User: How can a small helical protein grip a surface that mixes greasy and charged side chains, when burying the first pays and stripping water from the second costs? The target is ribosomal RNA large subunit methyltransferase H from the Terrabacteria group, and the binder has 64 residues.

Target sequence: MNIKILCVGKLSEKFLKDACDEYKKRISAFSKIEIIEIPEEKILTQTPSKLEIENVLKKEERRILNKISDSDFVITLEILGKSIGSEDFSKFLEDKMNDGNSKFIFVIGGSFGLGDEIKKRSNFKLSFSKFTLPHQLFRVVLLEQIYRAFKIMNNQIYHK

Starting binder: HRRSDEDFEAIRELVEAIVAIHTGDEDFFRRIRRRGGDGSREEAAQRELEEQLRRLQQAYRRRQ

A model of the two together, with the target as the first chain:
């Protein structure tokens, strides 16, 4: 099983970088995992127009889509996606692996979210929170949930 | 290495709070409502996360 996480932008805080490194290490005991940072388009104004936002999203989604193959199972993190608990998320991943998917791509957008073409490409839309969180924290939360999902799967396998 | 263990534990606690909020952990919501005053539990949870993050950032920067 191969996991790739496509994240728009860089982490600004060392503690977030250290957390991601530790979770990546822990997840590597169960799966190949790769984290790829996609360049973030910057808007220098505080109140960007709708057109400026759309242009940012189009550039970012092209970069994301260029790293996605037709056979990849794509999971986008979206506020309006499905909110599922850790046990349901673990079962979801296990079921999709059993269906023959071997390459999972998680996509985390930048400050303005995700463009329409990457949302259309998505096989499943996931939400971790109905609360407003700084977008850089979603990377760490996602990694924790993936790690927890593998721990749940292995406990089920062990008991069987 | 010793400092990284303490830093990771503090980060793990913040992430566990985020997960508790995401999963609707009633024990967590009870604790933050006792500290939070009037707002909704969602508003109280948002404030708690922002405060924990701010404190962690300040402590982390001072040690660098």
């Amino acid at each position: 099983m191969n996991i790739k996480i496509l994240c728009v932008g860089k982490l600004s805080e060392k503690f977030l970088k250290d957390a991601c490194d530790e979770y990546k290490k822990r997840i590597s005991a169960f799966s190949k995992i790769e984290i790829i940072e996609i360049p973030e388009e910057k808007i220098l104004t505080q109140t960007p127009s709708k057109l400026e936002i759309e242009n940012v999203l189009k550039k970012e989604e092209r970069r994301i889509l260029n790293k996605i193959s037709d056979s990849d199972f794509v999971i986008t993190l979206e506020i309006l996606g499905k909110s599922i608990g850790s046990e349901d998320f673990s079962k979801f991943l296990e079921d999709k692996m059993n269906d023959g998917n071997s390459k999972f791509i998680f996509v985390i957008g930048g400050s303005f979210g995700l463009g329409d073409e990457i949302k259309k490409r998505s096989n499943f839309k996931l939400s971790f929170s109905k609360f407003t969180l700084p977008h850089q924290l979603f990377r760490v939360v996602l990694l924790e949930q993936i790690y927890r999902a593998f721990k749940i799967m292995n406990n089920q396998i062990y008991h069987k | 290495h010793r400092r990284s263990d303490e830093d990771f534990e503090a980060i793990r606690e913040l992430v566990e709070a985020i997960v508790a909020i995401h999963t609707g952990d009633e024990d967590f919501f009870r604790r933050i409502r006792r500290r939070g005053g009037d707002g909704s539990r969602e508003e109280a949870a948002q404030r708690e996360l922002e405060e924990q993050l701010r404190r962690l950032q300040q402590a982390y920067r001072r040690r660098q």

Reply: It has to cover nonpolar groups while leaving charges solvated or paired. Initially, binder helix 1 runs from the target's Tyr23 and Arg26, past Val141 and Glu144, to a loop carrying Phe128 and Phe131. Helix 3 meets the target's Phe131 and Phe15.

All structures and outcomes here are computer predictions, with nothing measured in a lab. Each variant is compared with the parent, the best design so far.

User: What does F8L/H22A do?

Reply: It is predicted to strengthen binding and becomes the parent. In helix 1, Leu8 keeps the phenylalanine's contacts with the target's Glu22, Tyr23 and Arg26 and adds Ala19. Binder Ala22 gives up histidine's hydrogen bond to the target's Phe128 backbone, but binder Ile18 now reaches that residue, and binder Asp5 forms a salt bridge with target Arg26. Smaller side chains may let the helix settle closer, though either edit could be responsible.

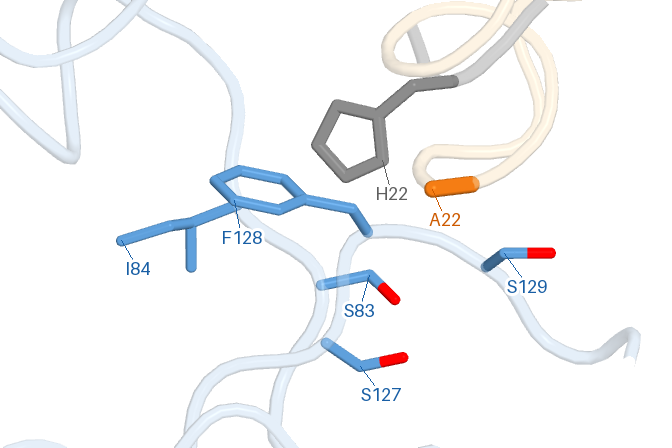
H22A beside target Ser83, Ser127 and Phe128, with the old side chain gray, the new one orange and target residues blue. Dashes in these pictures mark polar contacts in a single prediction; a bond that most other predictions lack is treated as absent in the text.

User: And H1V/E9T/V15W?

Reply: Predicted binding is greatly reduced, and no reliable complex emerges. Binder His1 and Glu9 have no lasting target contacts, whereas Val15 nestles against the target's Val141, Glu144 and Gln145. Tryptophan is probably too bulky there.

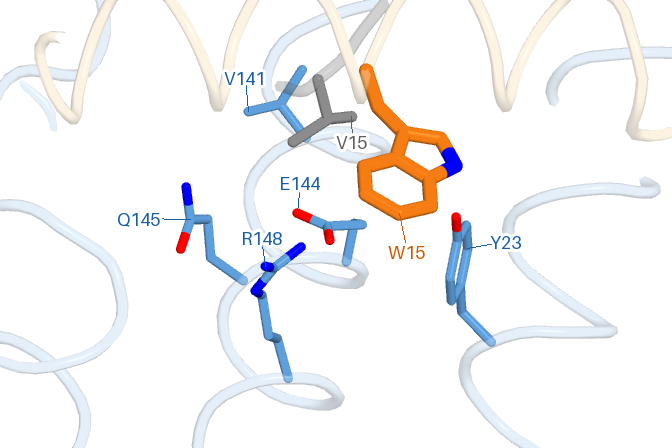
V15W among target Val141, Glu144 and Gln145.

User: What about E42K/L56F/Y60W, in helix 3?

Reply: Predicted binding improves greatly, making this the parent. Binder Leu56 touches only the target's Phe15, while Phe56 also covers Leu16, Ala19 and Val140. Position 60 shifts from the target's Phe15 to Asp18, Ala19 and Glu22, and binder Lys42 retains the contact with target Phe131. The larger rings plausibly bury more nonpolar surface. Binder Arg3 also gains a contact with target Glu22 and a backbone hydrogen bond involving target Arg26.

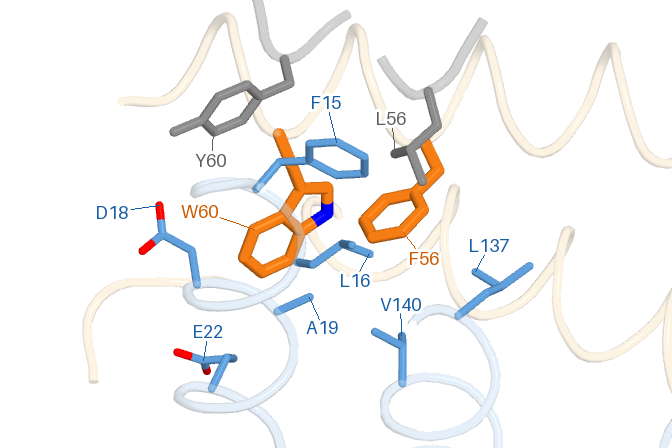
L56F and Y60W with target Phe15, Leu16, Ala19, Glu22 and Val140.

User: How does R3K/L14V/L49I fare?

Reply: It is predicted to weaken binding sharply, leaving the binder's placement uncertain. Lysine keeps the charge of binder Arg3 but has less reach toward target Glu22. Binder Leu14 and Leu49 only graze the target's Leu137 and Leu133, so the contacts explain little of so large a loss.

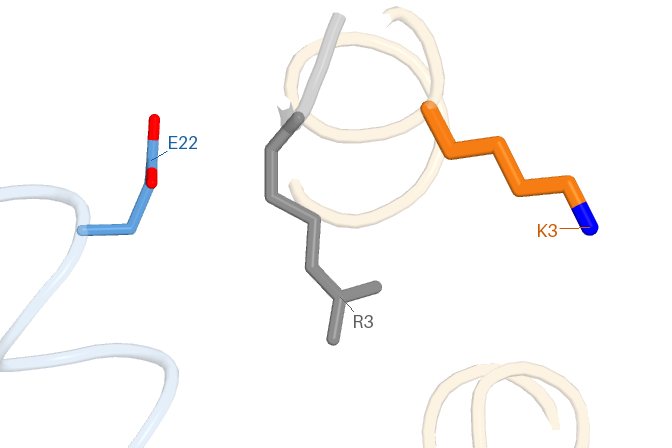
R3K near target Glu22.

User: And S4I/E9K/A45G/R61F?

Reply: Predicted binding falls steeply, with no dependable bound structure. Phenylalanine cannot reproduce binder Arg61's salt bridge with target Glu13, and glycine at 45 may loosen helix 3. Binder Ser4 and Glu9 have little or no target contact to lose. No single cause stands out.

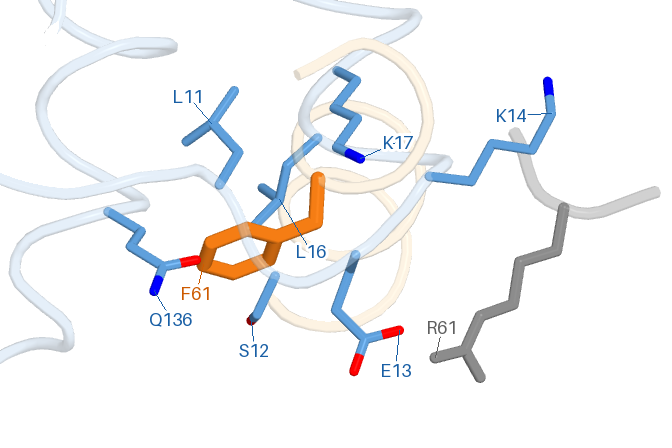
R61F near target Glu13 and Lys14, with the variant laid onto the parent's pose.

User: What happens with H1S/I18L?

Reply: Predicted binding is much reduced. The binder's first residue loses touch with target Lys25, and position 18 trades its contact with target Phe128 for a glancing one with Val141. Leucine branches farther from the backbone than isoleucine, so shape may matter here as well as greasiness.

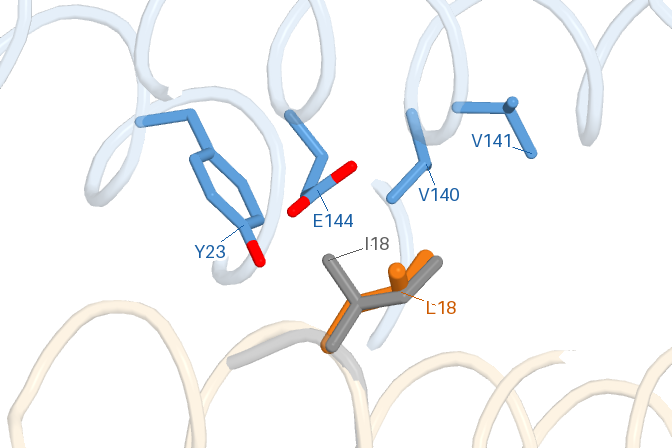
I18L with target Tyr23, Val140, Val141 and Glu144, the parent laid onto the variant's pose.

User: And R12S/A22Y?

Reply: The pair is predicted to weaken binding greatly, and the complex is no longer well defined. Serine is probably too short to replace binder Arg12 against target Tyr158, while tyrosine may crowd the spot where binder Ala22 meets target Phe128.

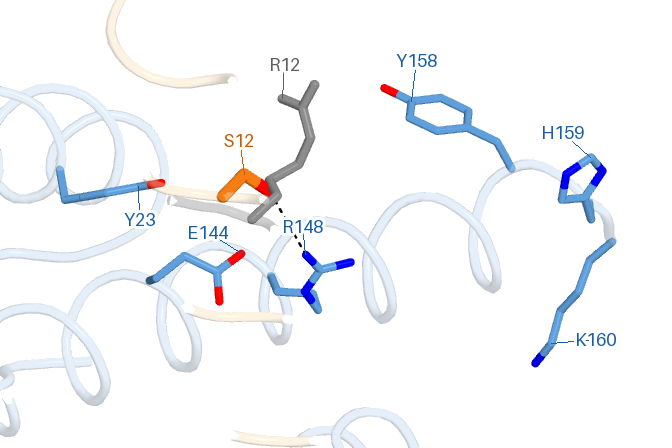
R12S near target Arg148, Tyr158 and His159.

User: What of R3A/I18A/A22P/Q57E?

Reply: Predicted binding drops heavily, without a trustworthy docked arrangement. Binder positions 18 and 22 both face target Phe128: alanine removes bulk from one, and proline may distort the helix at the other. The edits also remove binder Arg3's side chain from beside target Glu22 and put a charge next to target Phe15.

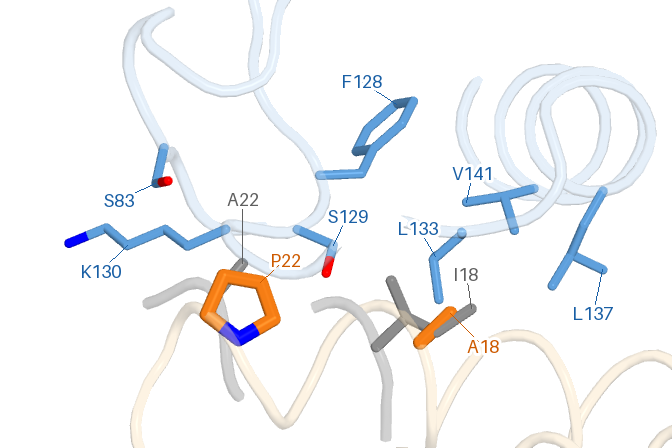
I18A and A22P with target Phe128, Leu133 and Val141.

User: And R3L/V15T/E16D?

Reply: Predicted binding is reduced. Binder Leu3 moves to the target's Asp18 and Ala19, and binder positions 3, 5 and 8 all lose their hold on target Arg26. Binder Thr15 keeps the target's Glu144 and Gln145 but loses Val141, while binder Asp16 preserves the salt bridge with target Arg148. The disruption around Arg26 is a plausible cause.

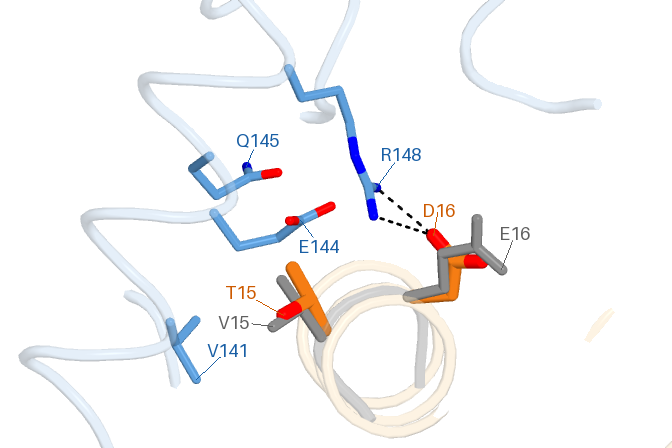
V15T and E16D with target Val141, Glu144, Gln145 and Arg148.

User: How about I18R/V19I/F56V/R61V?

Reply: A large loss of binding is predicted, with no credible placement. Arginine at 18 puts a charge where isoleucine meets target Phe128, and the valines remove the ring covering target Phe15 and the partner for target Glu13. Any of these could hurt, obscuring the effect of binder Ile19.

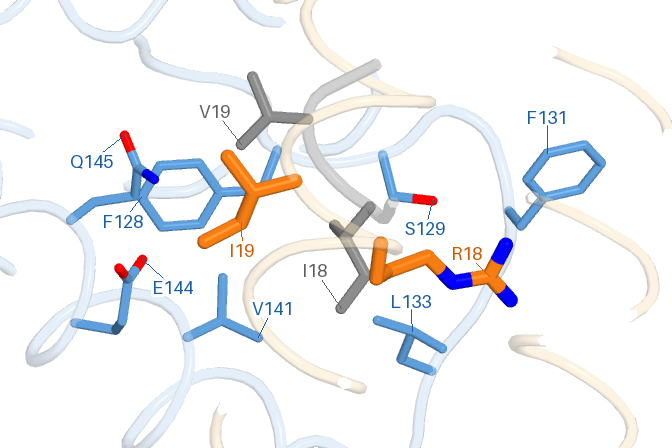
I18R and V19I near target Phe128, Val141 and Gln145.

User: And R3K/D5S/R12A/F56Y?

Reply: Predicted binding is far weaker. Binder Lys3 makes no stable contact, Ser5 cannot form the salt bridge with target Arg26, and Ala12 leaves target Tyr158. Binder Tyr56 retains only the target's Phe15, perhaps because its hydroxyl suits the greasy Leu16 and Val140 patch poorly. The losses may be cumulative.

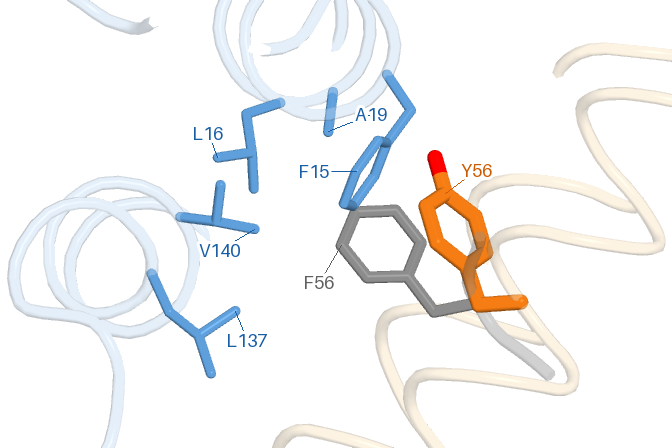
F56Y with target Phe15, Leu16, Ala19 and Val140.

User: What does V15K/F56V/R61L/Q64Y do?

Reply: It is predicted to weaken binding severely, and the binder finds no convincing position. Lysine at 15 could pair with target Glu144 but may be too long for the space. The binder again loses Phe56's ring and Arg61's salt bridge, while Gln64 has only a faint contact with target Lys14 to lose.

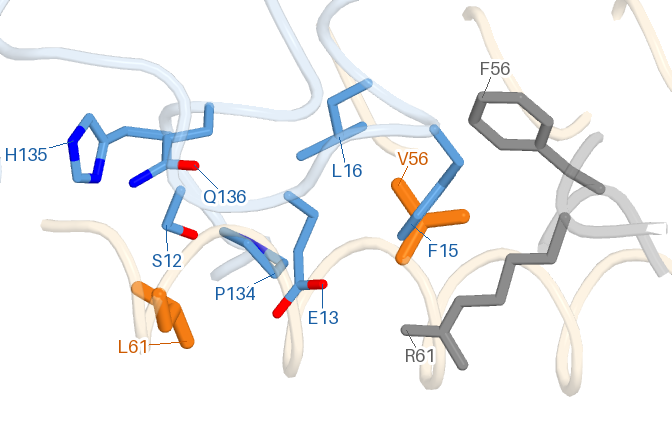
F56V and R61L near target Glu13, Phe15 and Leu16, with the variant laid onto the parent's pose.

User: And V15T/E16D/I18V/V19I?

Reply: Predicted binding is improved, and this becomes the parent. Binder Val18 keeps target Phe128 and adds Val141, which Thr15 gives up. Binder Ile19 rests firmly against target Gln145, which valine only brushes, and Asp16 still pairs with target Arg148. V15T/E16D also appears in the weaker variant containing R3L, so either R3L is the liability there or the edits at 18 and 19 compensate here.

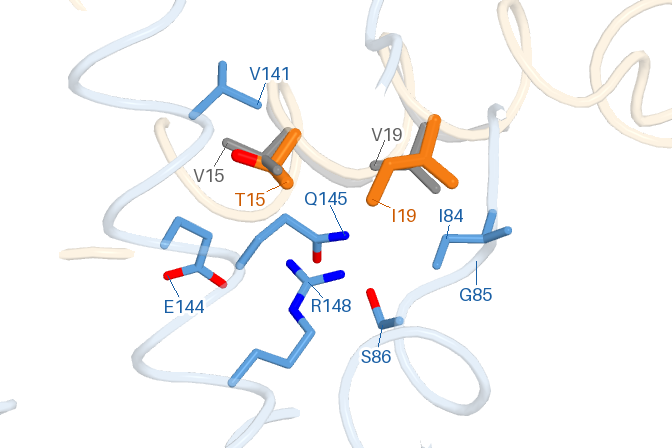
V15T and V19I with target Val141, Glu144 and Gln145.

User: What about V18A/A45I?

Reply: This is predicted to weaken binding. Binder Ala18 scarcely reaches the target's Phe128 and Val141, although Ile45 makes fuller contact with target Phe131 than alanine does. A gap at 18 may outweigh that gain.

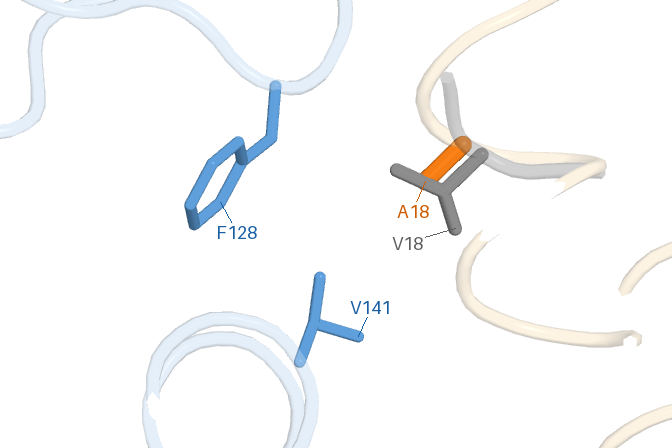
V18A beside target Phe128 and Val141.

User: And R12E/A22N/L49R/W60T?

Reply: Predicted binding is drastically reduced, with no reliable bound model. The edits reverse a charge beside the target's Tyr158 and His159, add an amide by Phe128, place arginine against nonpolar Phe131 and Leu133, and remove the ring over Ala19. Their effects cannot be separated.

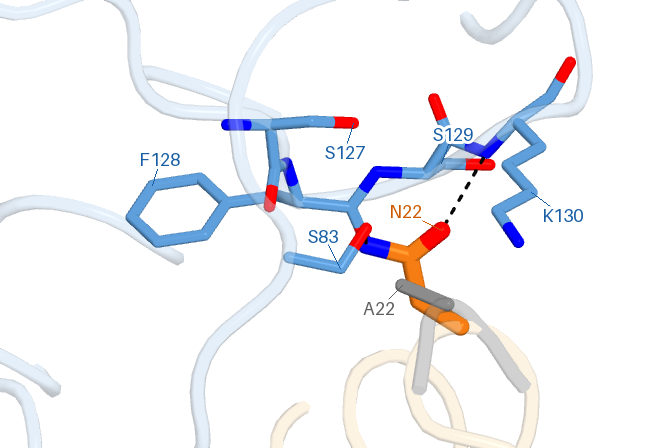
A22N near target Ser83, Ser127 and Phe128.

User: How does E9D/L14Q/A22Q compare?

Reply: Predicted binding is much weaker. Binder Gln22 gains a hydrogen bond to target Ser83, but binder Thr23 loses contact with that residue. Binder Gln14 keeps target Leu137 and loses Val141, and position 9 loses a slight touch on target His159. Bringing polar amides against nonpolar surface may cost more than the new bond returns.

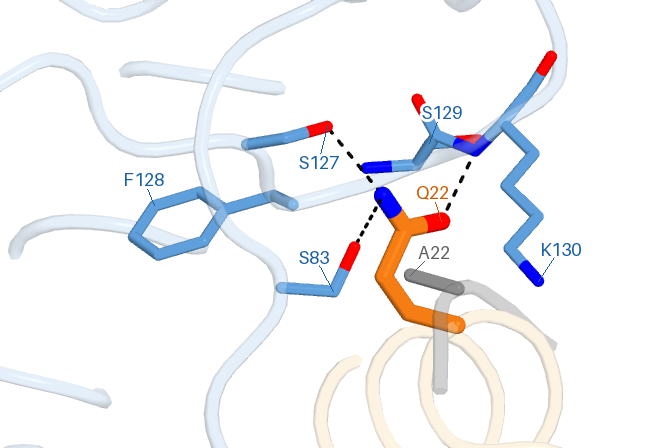
A22Q with target Ser83, Phe128 and Lys130.

User: And I11T/T23I/Q57E?

Reply: Predicted binding is essentially unchanged, so the parent stays. Binder Thr11 keeps the target's Tyr23 but loses Val140 and Glu144. Binder Ile23 and Glu57 preserve their contacts, with target Ser83 and Ile84 and with Phe15 respectively, and binder Ile19 now reaches target Phe128. These positions may be tolerant, or gains and losses may cancel.

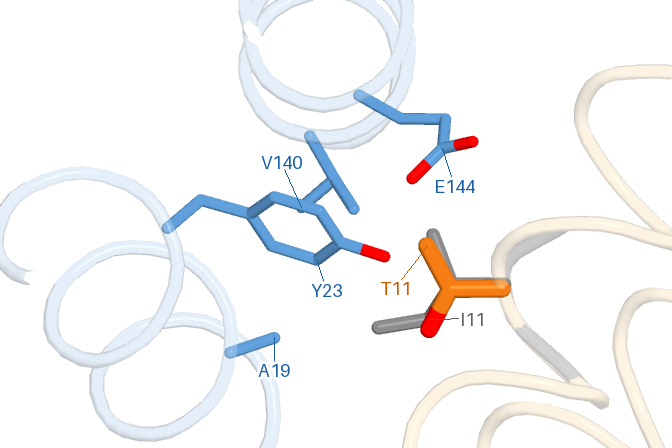
I11T with target Tyr23, Val140 and Glu144.

User: Which design is best overall, and what does this target want?

Reply: The best carries F8L/V15T/E16D/I18V/V19I/H22A/E42K/L56F/Y60W. Its predicted binding is greatly improved over the start, and its interface is modelled with confidence.

Final binder: HRRSDEDLEAIRELTDAVIAIATGDEDFFRRIRRRGGDGSRKEAAQRELEEQLRRFQQAWRRRQ

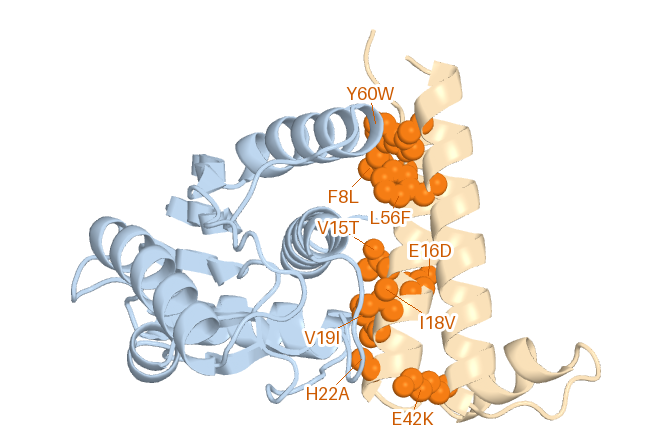
The final complex, with the target pale blue, the binder pale orange and side chains that differ from the start as orange spheres.

Although edits always come in groups, the predictions favor compact side chains along binder helix 1: leucine at 8 against target Tyr23, leucine at 14 by Leu137, valine or threonine at 15 by Glu144, valine or isoleucine at 18 and alanine at 22 against Phe128, and isoleucine at 19 by Gln145. On helix 3, they favor phenylalanine at 56 and tryptophan at 60 over the target's Phe15 to Glu22 stretch, and leucine at 49 against Phe131.

Around this center, they favor keeping binder Arg3 by target Glu22, Arg12 by Tyr158, and acidic residues at 5 and 16 paired with Arg26 and Arg148. They disfavor bulk at binder positions 15 and 22, alanine, leucine or a charge at 18, polar groups at 14 and 49, and replacing Arg61 or the rings at 56 and 60.